Scientist: The target is a universal stress protein from Chitinophagaceae: MTNILVPTDFTAYSLMMAEQAMKNGNYEKCNIVLFHAFQPPVSPLDMLGAGHRDPSCELMSEPFRQACKQLKDSHGSRINKIIVRCMTGSTRSVFRNFVEANDIDLIYCPEDYYFKPVHDRSVDPQFLFKKCGVPVLKSGVRKTEPVYEQPFMPSFPMAAQ

The starting design is an 81-residue minibinder: LSEQFKRKRRRRRLRIGPFDVIVNRVVEEDKETGEIETAYSIRIYDVDDDDPDNYLELFLDDETAKKLIEEMKEKYGVKEQ

Predicted structure:
């Protein structure tokens, strides 16, 4: 079982990247970890959810959850599960702990990756991927940025490949 | 990671109000630069919840982890009179 970390903006763009990650290697079966990093809140106690909403809860729309399910169901022979994991921390040492705790084997972050700050505490993950202890795959190089006109539109490709 | 970093781990268990808190501290030294960083993995269980898989796990830097524990103690801890 191969655990592949893919950065997510909670849109179809990140699900397209997840599909590309699965197809980029000859993995018999993989888990997709959709990753988003946040700066800690001013009061870290808010992370406990004691009357305060977790930022990932705000960003996890029902259409996005359904799109994750559809992607997994379309590739059930190669994708074991798709999960969302958020890290409330922004340093490389914190990320190395995350990588170890989640048994991450590799990171897929294409060379043309476009960071979209979907939350005011969102962190561009690219600097975290340096010296992280696992390979970073950058295949699928095209110099075009996807355009997302709405917070979420379920329009990820159904790969026939 | 051991090729680039010297890592030392310490584990501490705390009870803070209704929570069992497991604190794992990792101190990393970059073998190339000598730079030292501290990171935490904090797992929080509700003592009234029987589900062993129902916990919150946080990955925090040193400053944030210390502040979280202090705020939890202030909110849920019992002060000596």
């Amino acid at each position: 079982m191969t655990n592949i970390l893919v950065p997510t903006d909670f849109t179809a763009y990140s699900l397209m990247m997840a599909e590309q990650a699965m197809k980029n290697g000859n993995y018999e079966k993989c888990n997709i970890v959709l990753f988003h990093a946040f700066q800690p809140p001013v009061s870290p106690l808010d992370m406990l959810g004691a009357g305060h909403r977790d930022p990932s809860c705000e960003l996890m729309s029902e259409p996005f959850r359904q799109a994750c399910k559809q992607l997994k169901d379309s590739h059930g022979s190669r994708i074991n599960k798709i999960i969302v994991r958020c890290m409330t921390g922004s340093t490389r040492s914190v990320f190395r702990n995350f990588v170890e705790a989640n048994d991450i084997d590799l990171i897929y972050c294409p060379e043309d990756y476009y960071f979209k700050p979907v939350h005011d505490r969102s962190v561009d993950p690219q600097f975290l991927f340096k010296k992280c202890g696992v390979p970073v795959l950058k295949s699928g190089v095209r110099k075009t940025e996807p355009v997302y006109e709405q917070p979420f539109m379920p329009s990820f490709p159904m790969a026939a490949q | 990671l051991s090729e680039q970093f010297k890592r030392k781990r310490r584990r501490r268990r705390l009870r803070i109000g209704p929570f069992d808190v497991i604190v794992n501290r990792v101190v990393e030294e970059d073998k190339e630069t000598g730079e030292i960083e501290t990171a935490y993995s904090i797992r929080i269980y509700d003592v009234d919840d029987d589900d062993p898989d129902n916990y919150l796990e946080l990955f925090l830097d040193d400053e944030t982890a210390k502040k979280l524990i202090e705020e939890m103690k202030e909110k849920y801890g019992v002060k000596e009179q």

How does it sit?

Colleague: Its strands lie against the target's helical stretch from S93 to A101, with salt bridges to target R96, E100 and K131. Its helix and fourth strand cover a hydrophobic patch formed by target P44, L45, M47 and L48. These structures and all the binding changes are computed predictions, not measurements.

Scientist: What happens with the binder changes F to I at position 5 and L to R at position 68?

Colleague: F5 rests against target R96 and K131, and L68 against target P44 and L45. The mutant is predicted to be strongly deleterious. It has no reliable placement. A charge in the hydrophobic patch is a plausible cause, but either change could contribute.

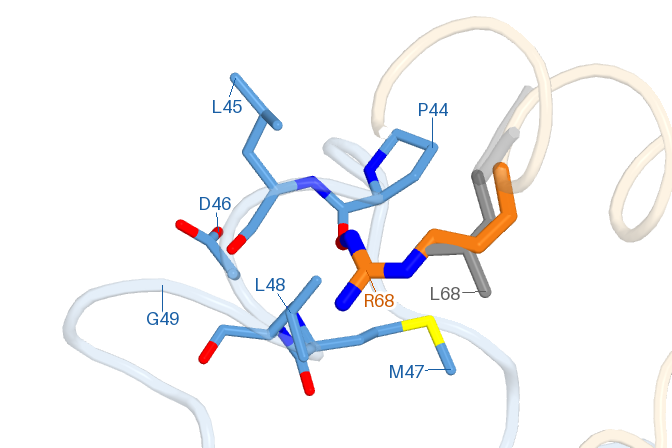
L to R at position 68, with the old side chain gray, the new one orange and target residues P44 to G49 blue. Here and below, any dashes link polar atoms that lie close in one sampled model; the text counts only contacts that most of the models share.

Scientist: And E to K at position 71?

Colleague: E71 hydrogen-bonds to target S43 and the backbone of target L45. This is a large predicted loss against the starting design. No convincing complex emerges, probably because lysine cannot accept hydrogen bonds as glutamate does.

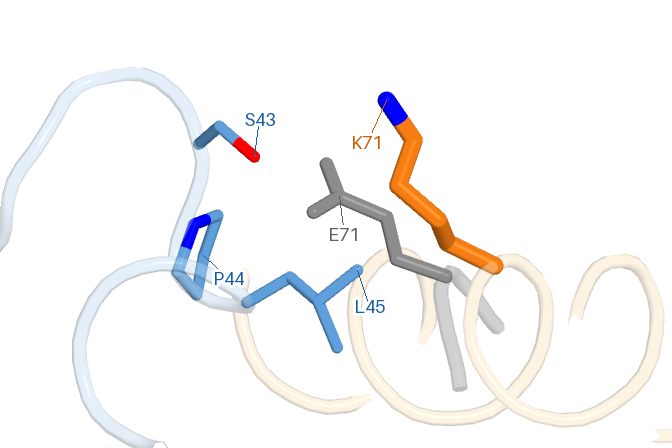
E to K at position 71, overlaid on the earlier pose beside target S43, P44 and L45.

Scientist: What about R to W at position 7 with E to A at position 37?

Colleague: R7 bonds to target N97 and E100, and E37 to target S93 and R96. The mutant comes out far behind in the prediction. Its position is uncertain, perhaps because both changes remove charged partners for the target helix.

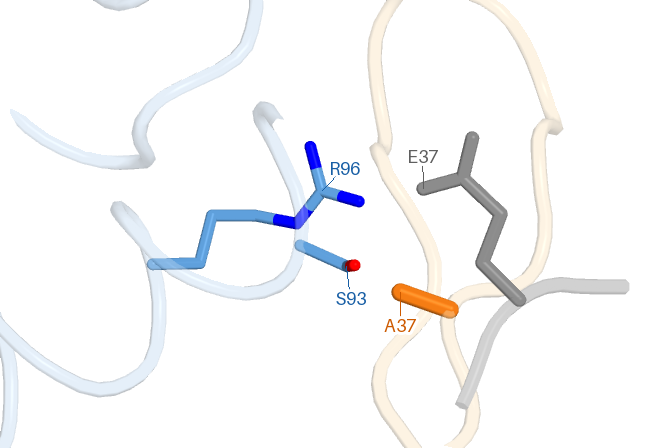
E to A at position 37, overlaid on the earlier pose near target S93 and R96.

Scientist: Take E to K at both positions 37 and 71.

Colleague: E37 pairs with target R96, while E71 holds target S43 and L45. This is a much poorer predicted binder, with no dependable pose. K37 might repel the target arginine, but K71 alone already gives a large loss.

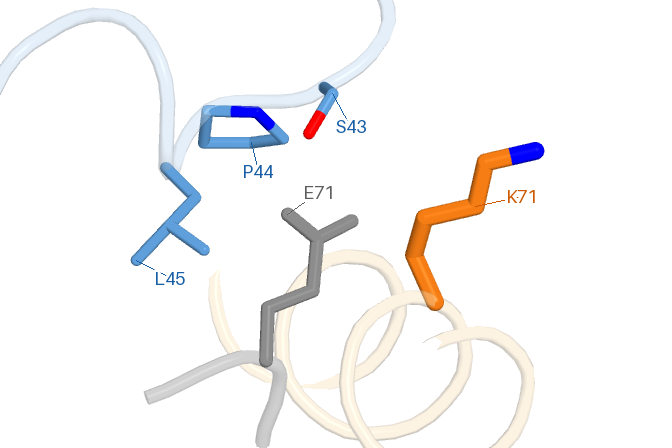
E to K at position 71, superimposed on the earlier pose with target S43, P44 and L45.

Scientist: How about F to R at position 5 with D to M at position 61?

Colleague: F5 lies against target R96 and K131, and D61 grazes target T91 and V94. The predicted loss is large, so the starting design remains the incumbent. The binding geometry is unresolved. Arginine between two positive side chains may be unfavorable, though methionine's share is unknown.

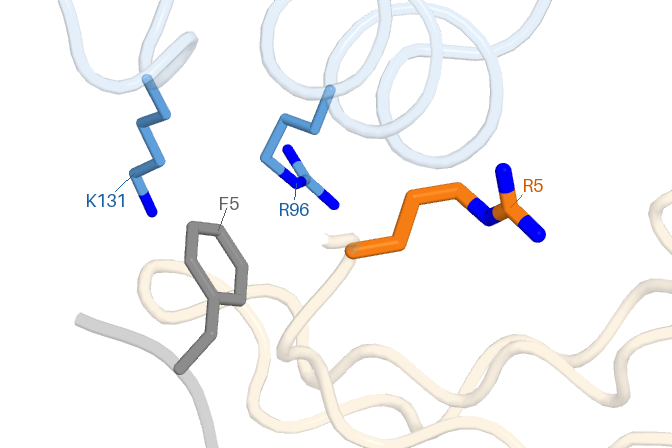
F to R at position 5, overlaid on the earlier pose by target R96 and K131.

Scientist: And Q to L at position 4 with V to A at position 47?

Colleague: Q4 only brushes target K131, and binder V47 has no lasting target contact. The pair is predicted to be beneficial and becomes the incumbent. L4 now packs against target K131, possibly suiting the lysine's hydrocarbon stem, although the two changes aren't separated.

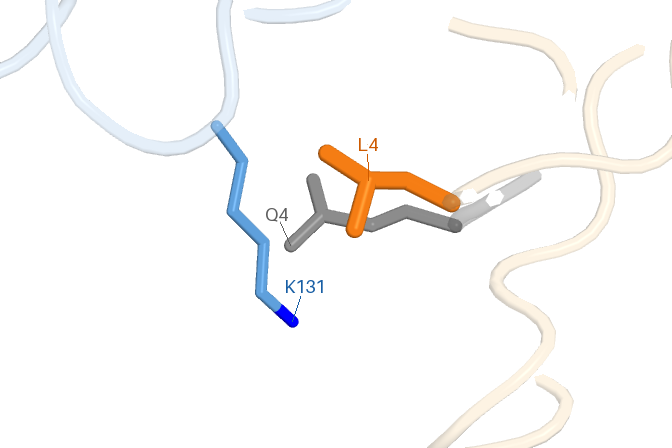
Q to L at position 4, beside target K131.

Scientist: What of A to S at position 39 with E to R at position 57?

Colleague: A39 sits against target S93 and V94, while E57 makes no steady contact. The mutant comes out ahead in the prediction, and both changes carry forward. S39 hydrogen-bonds to target N97 and R57 skims target A101, while binder E37 loses its salt bridge. The new hydroxyl may help by partnering the asparagine, but the gain belongs to the pair.

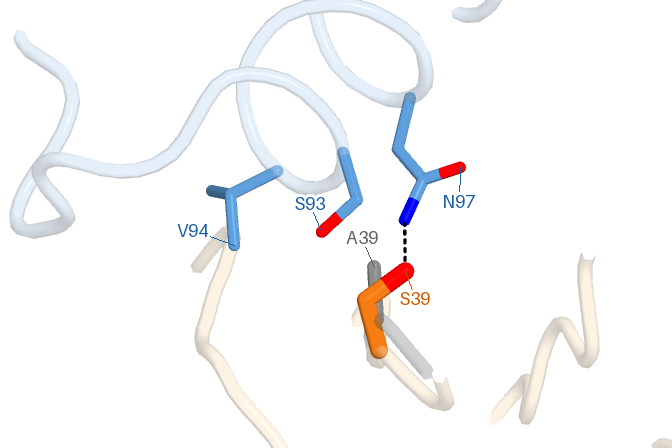
A to S at position 39, with target S93, V94 and N97.

Scientist: Consider R to E at position 57 with K to Q at position 67.

Colleague: R57 lightly touches target A101, and K67 meets target P44 and the backbone of target V42. This is a predicted loss. Q67 keeps both contacts, and E57 hydrogen-bonds to target N102. Binder R7 loses its bond to target N97, but other contacts form, leaving no clear explanation.

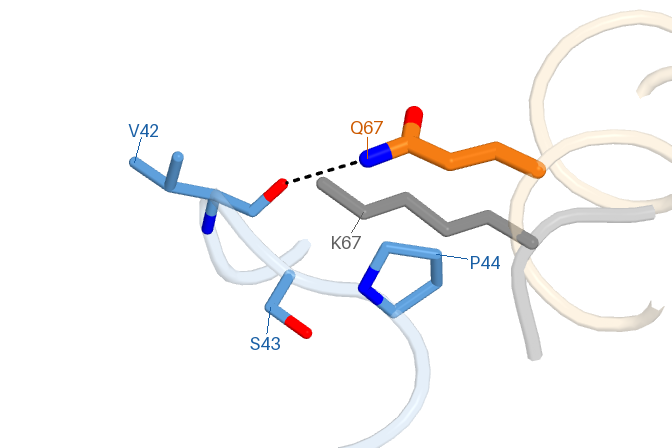
K to Q at position 67, by target V42, S43 and P44.

Scientist: What about R to K at position 9 with F to W at position 59?

Colleague: R9 forms a salt bridge with target E100, and F59 nestles against target N97, F98 and A101. Together the changes are predicted to be strongly deleterious. Both new residues keep those partners, but binder L4, R7 and E37 each lose a contact. The bulkier ring may shift the sheet.

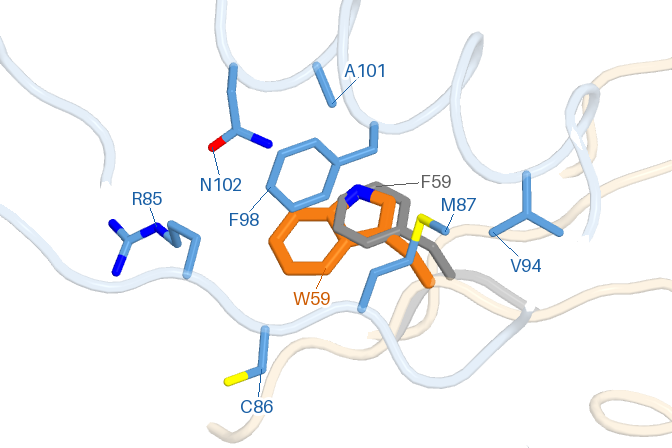
F to W at position 59, among target M87, V94, F98 and A101.

Scientist: And D to R at position 46 with L to A at position 60?

Colleague: Binder D46 has no stable target contact, whereas L60 presses on target M47. The mutant falls far behind in the prediction. R46 also finds no partner, and A60 merely grazes target V94. Lost hydrophobic packing is a likely reason, though the charge reversal could matter too.

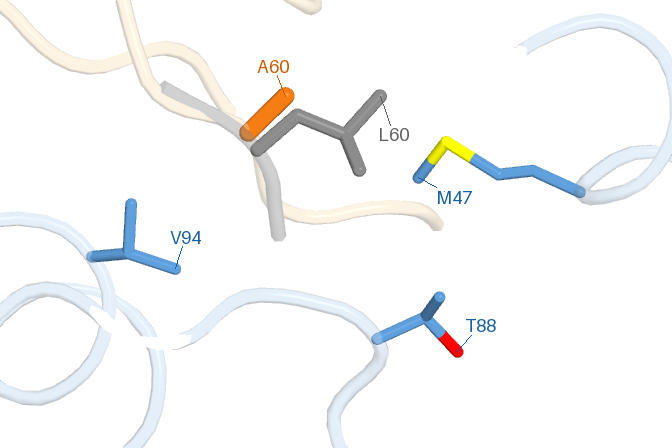
L to A at position 60, near target M47, T88 and V94.

Scientist: What does E to S at position 28 do?

Colleague: E28 lies along target R96 and forms a salt bridge with it. The mutant is a poorer predicted binder. Serine hardly reaches the arginine, and although binder E37 picks up the salt bridge, that apparently fails to compensate.

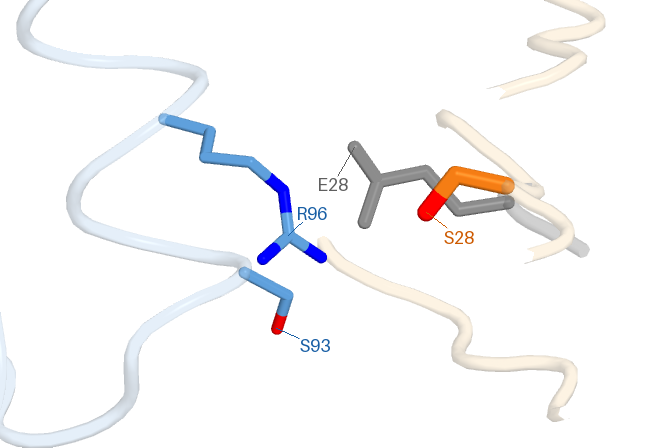
E to S at position 28, with target S93 and R96.

Scientist: Take L to Q at position 4 with D to S at position 61.

Colleague: L4 leans on target K131, and D61 brushes target T91 and V94. The pair is predicted to be neutral, so the incumbent stays. Q4 scarcely touches target K131, and S61 just reaches target V94. Unless serine offsets a loss, leucine's packing matters less than the earlier gain suggests.

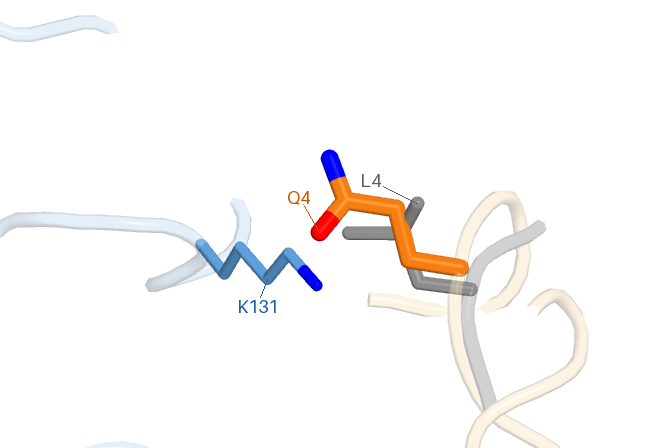
L to Q at position 4, next to target K131.

Scientist: How about S to V at position 41?

Colleague: S41 has no consistent contact with the target. The change is a predicted gain and joins the incumbent. V41 packs against target N97, plausibly filling a gap, and its branched side chain also suits a strand.

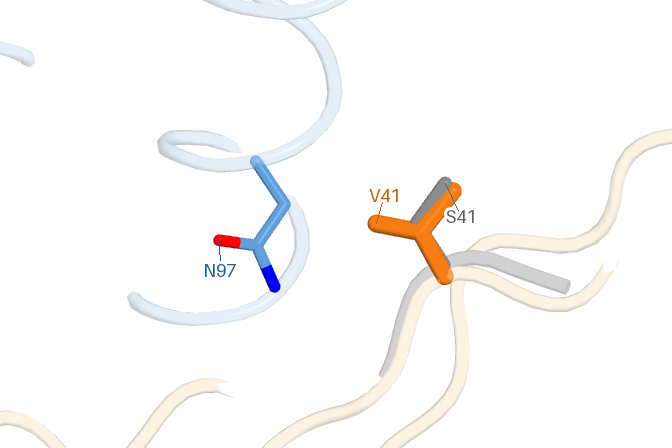
S to V at position 41, beside target N97.

Scientist: And E to L at position 37 with Y to G at position 45?

Colleague: E37 touches and hydrogen-bonds to target S93, while binder Y45 has no regular target partner. The mutant comes out about level in the prediction and isn't kept. L37 still rests on target S93, suggesting that the hydrogen bond is dispensable in this design.

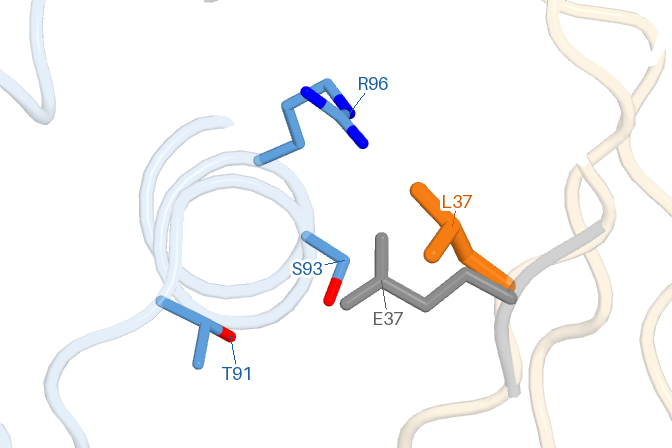
E to L at position 37, near target T91, S93 and R96.

Scientist: What about R to K at position 9 with L to V at position 60?

Colleague: R9 pairs with target E100, and L60 contacts target M47. This mutant is predicted to be neutral, leaving the incumbent in place. Both contacts survive. Since lysine seems tolerated here, tryptophan is the likelier cause of the loss with K9 and W59.

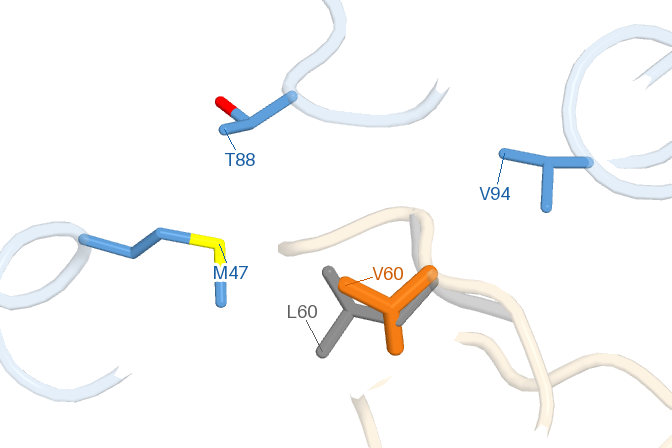
L to V at position 60, with target M47, T88 and V94.

Scientist: Which design is best overall?

Colleague: The incumbent carrying L4, S39, V41, A47 and R57, a far better predicted binder than the start: LSELFKRKRRRRRLRIGPFDVIVNRVVEEDKETGEIETSYVIRIYDADDDDPDNYLRLFLDDETAKKLIEEMKEKYGVKEQ

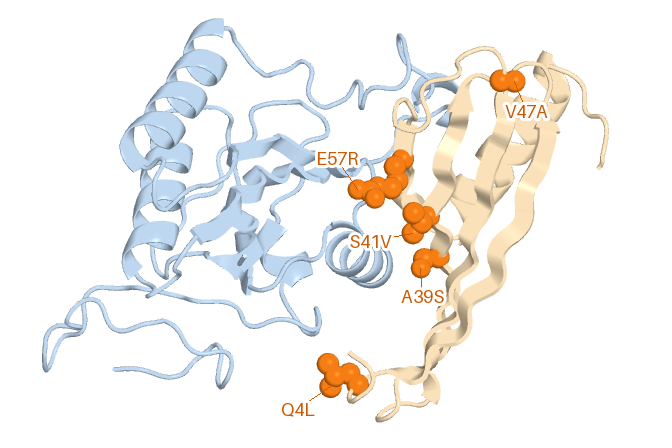
The final complex, with the target pale blue, the binder pale orange and side chains that differ from the start as orange spheres.

Scientist: So what does this target want from a binder?

Colleague: The predictions favor glutamate at binder position 71, for target S43 and the L45 backbone, and at position 28, for target R96. They also favor valine at position 41, against target N97. Single changes support all three.

Paired changes give more tentative guidance. They favor hydrophobic cover for target P44, L45 and M47, from leucine at binder position 68 and leucine or valine at 60. They also point to phenylalanine at 5 and 59, serine at 39 for target N97, and positive side chains at 7 and 9 facing target E100.

The predictions argue against lysine at 71 and serine at 28, and less firmly against a charge at 5 or 68, a larger ring at 59, or a side chain at 60 too short to reach target M47.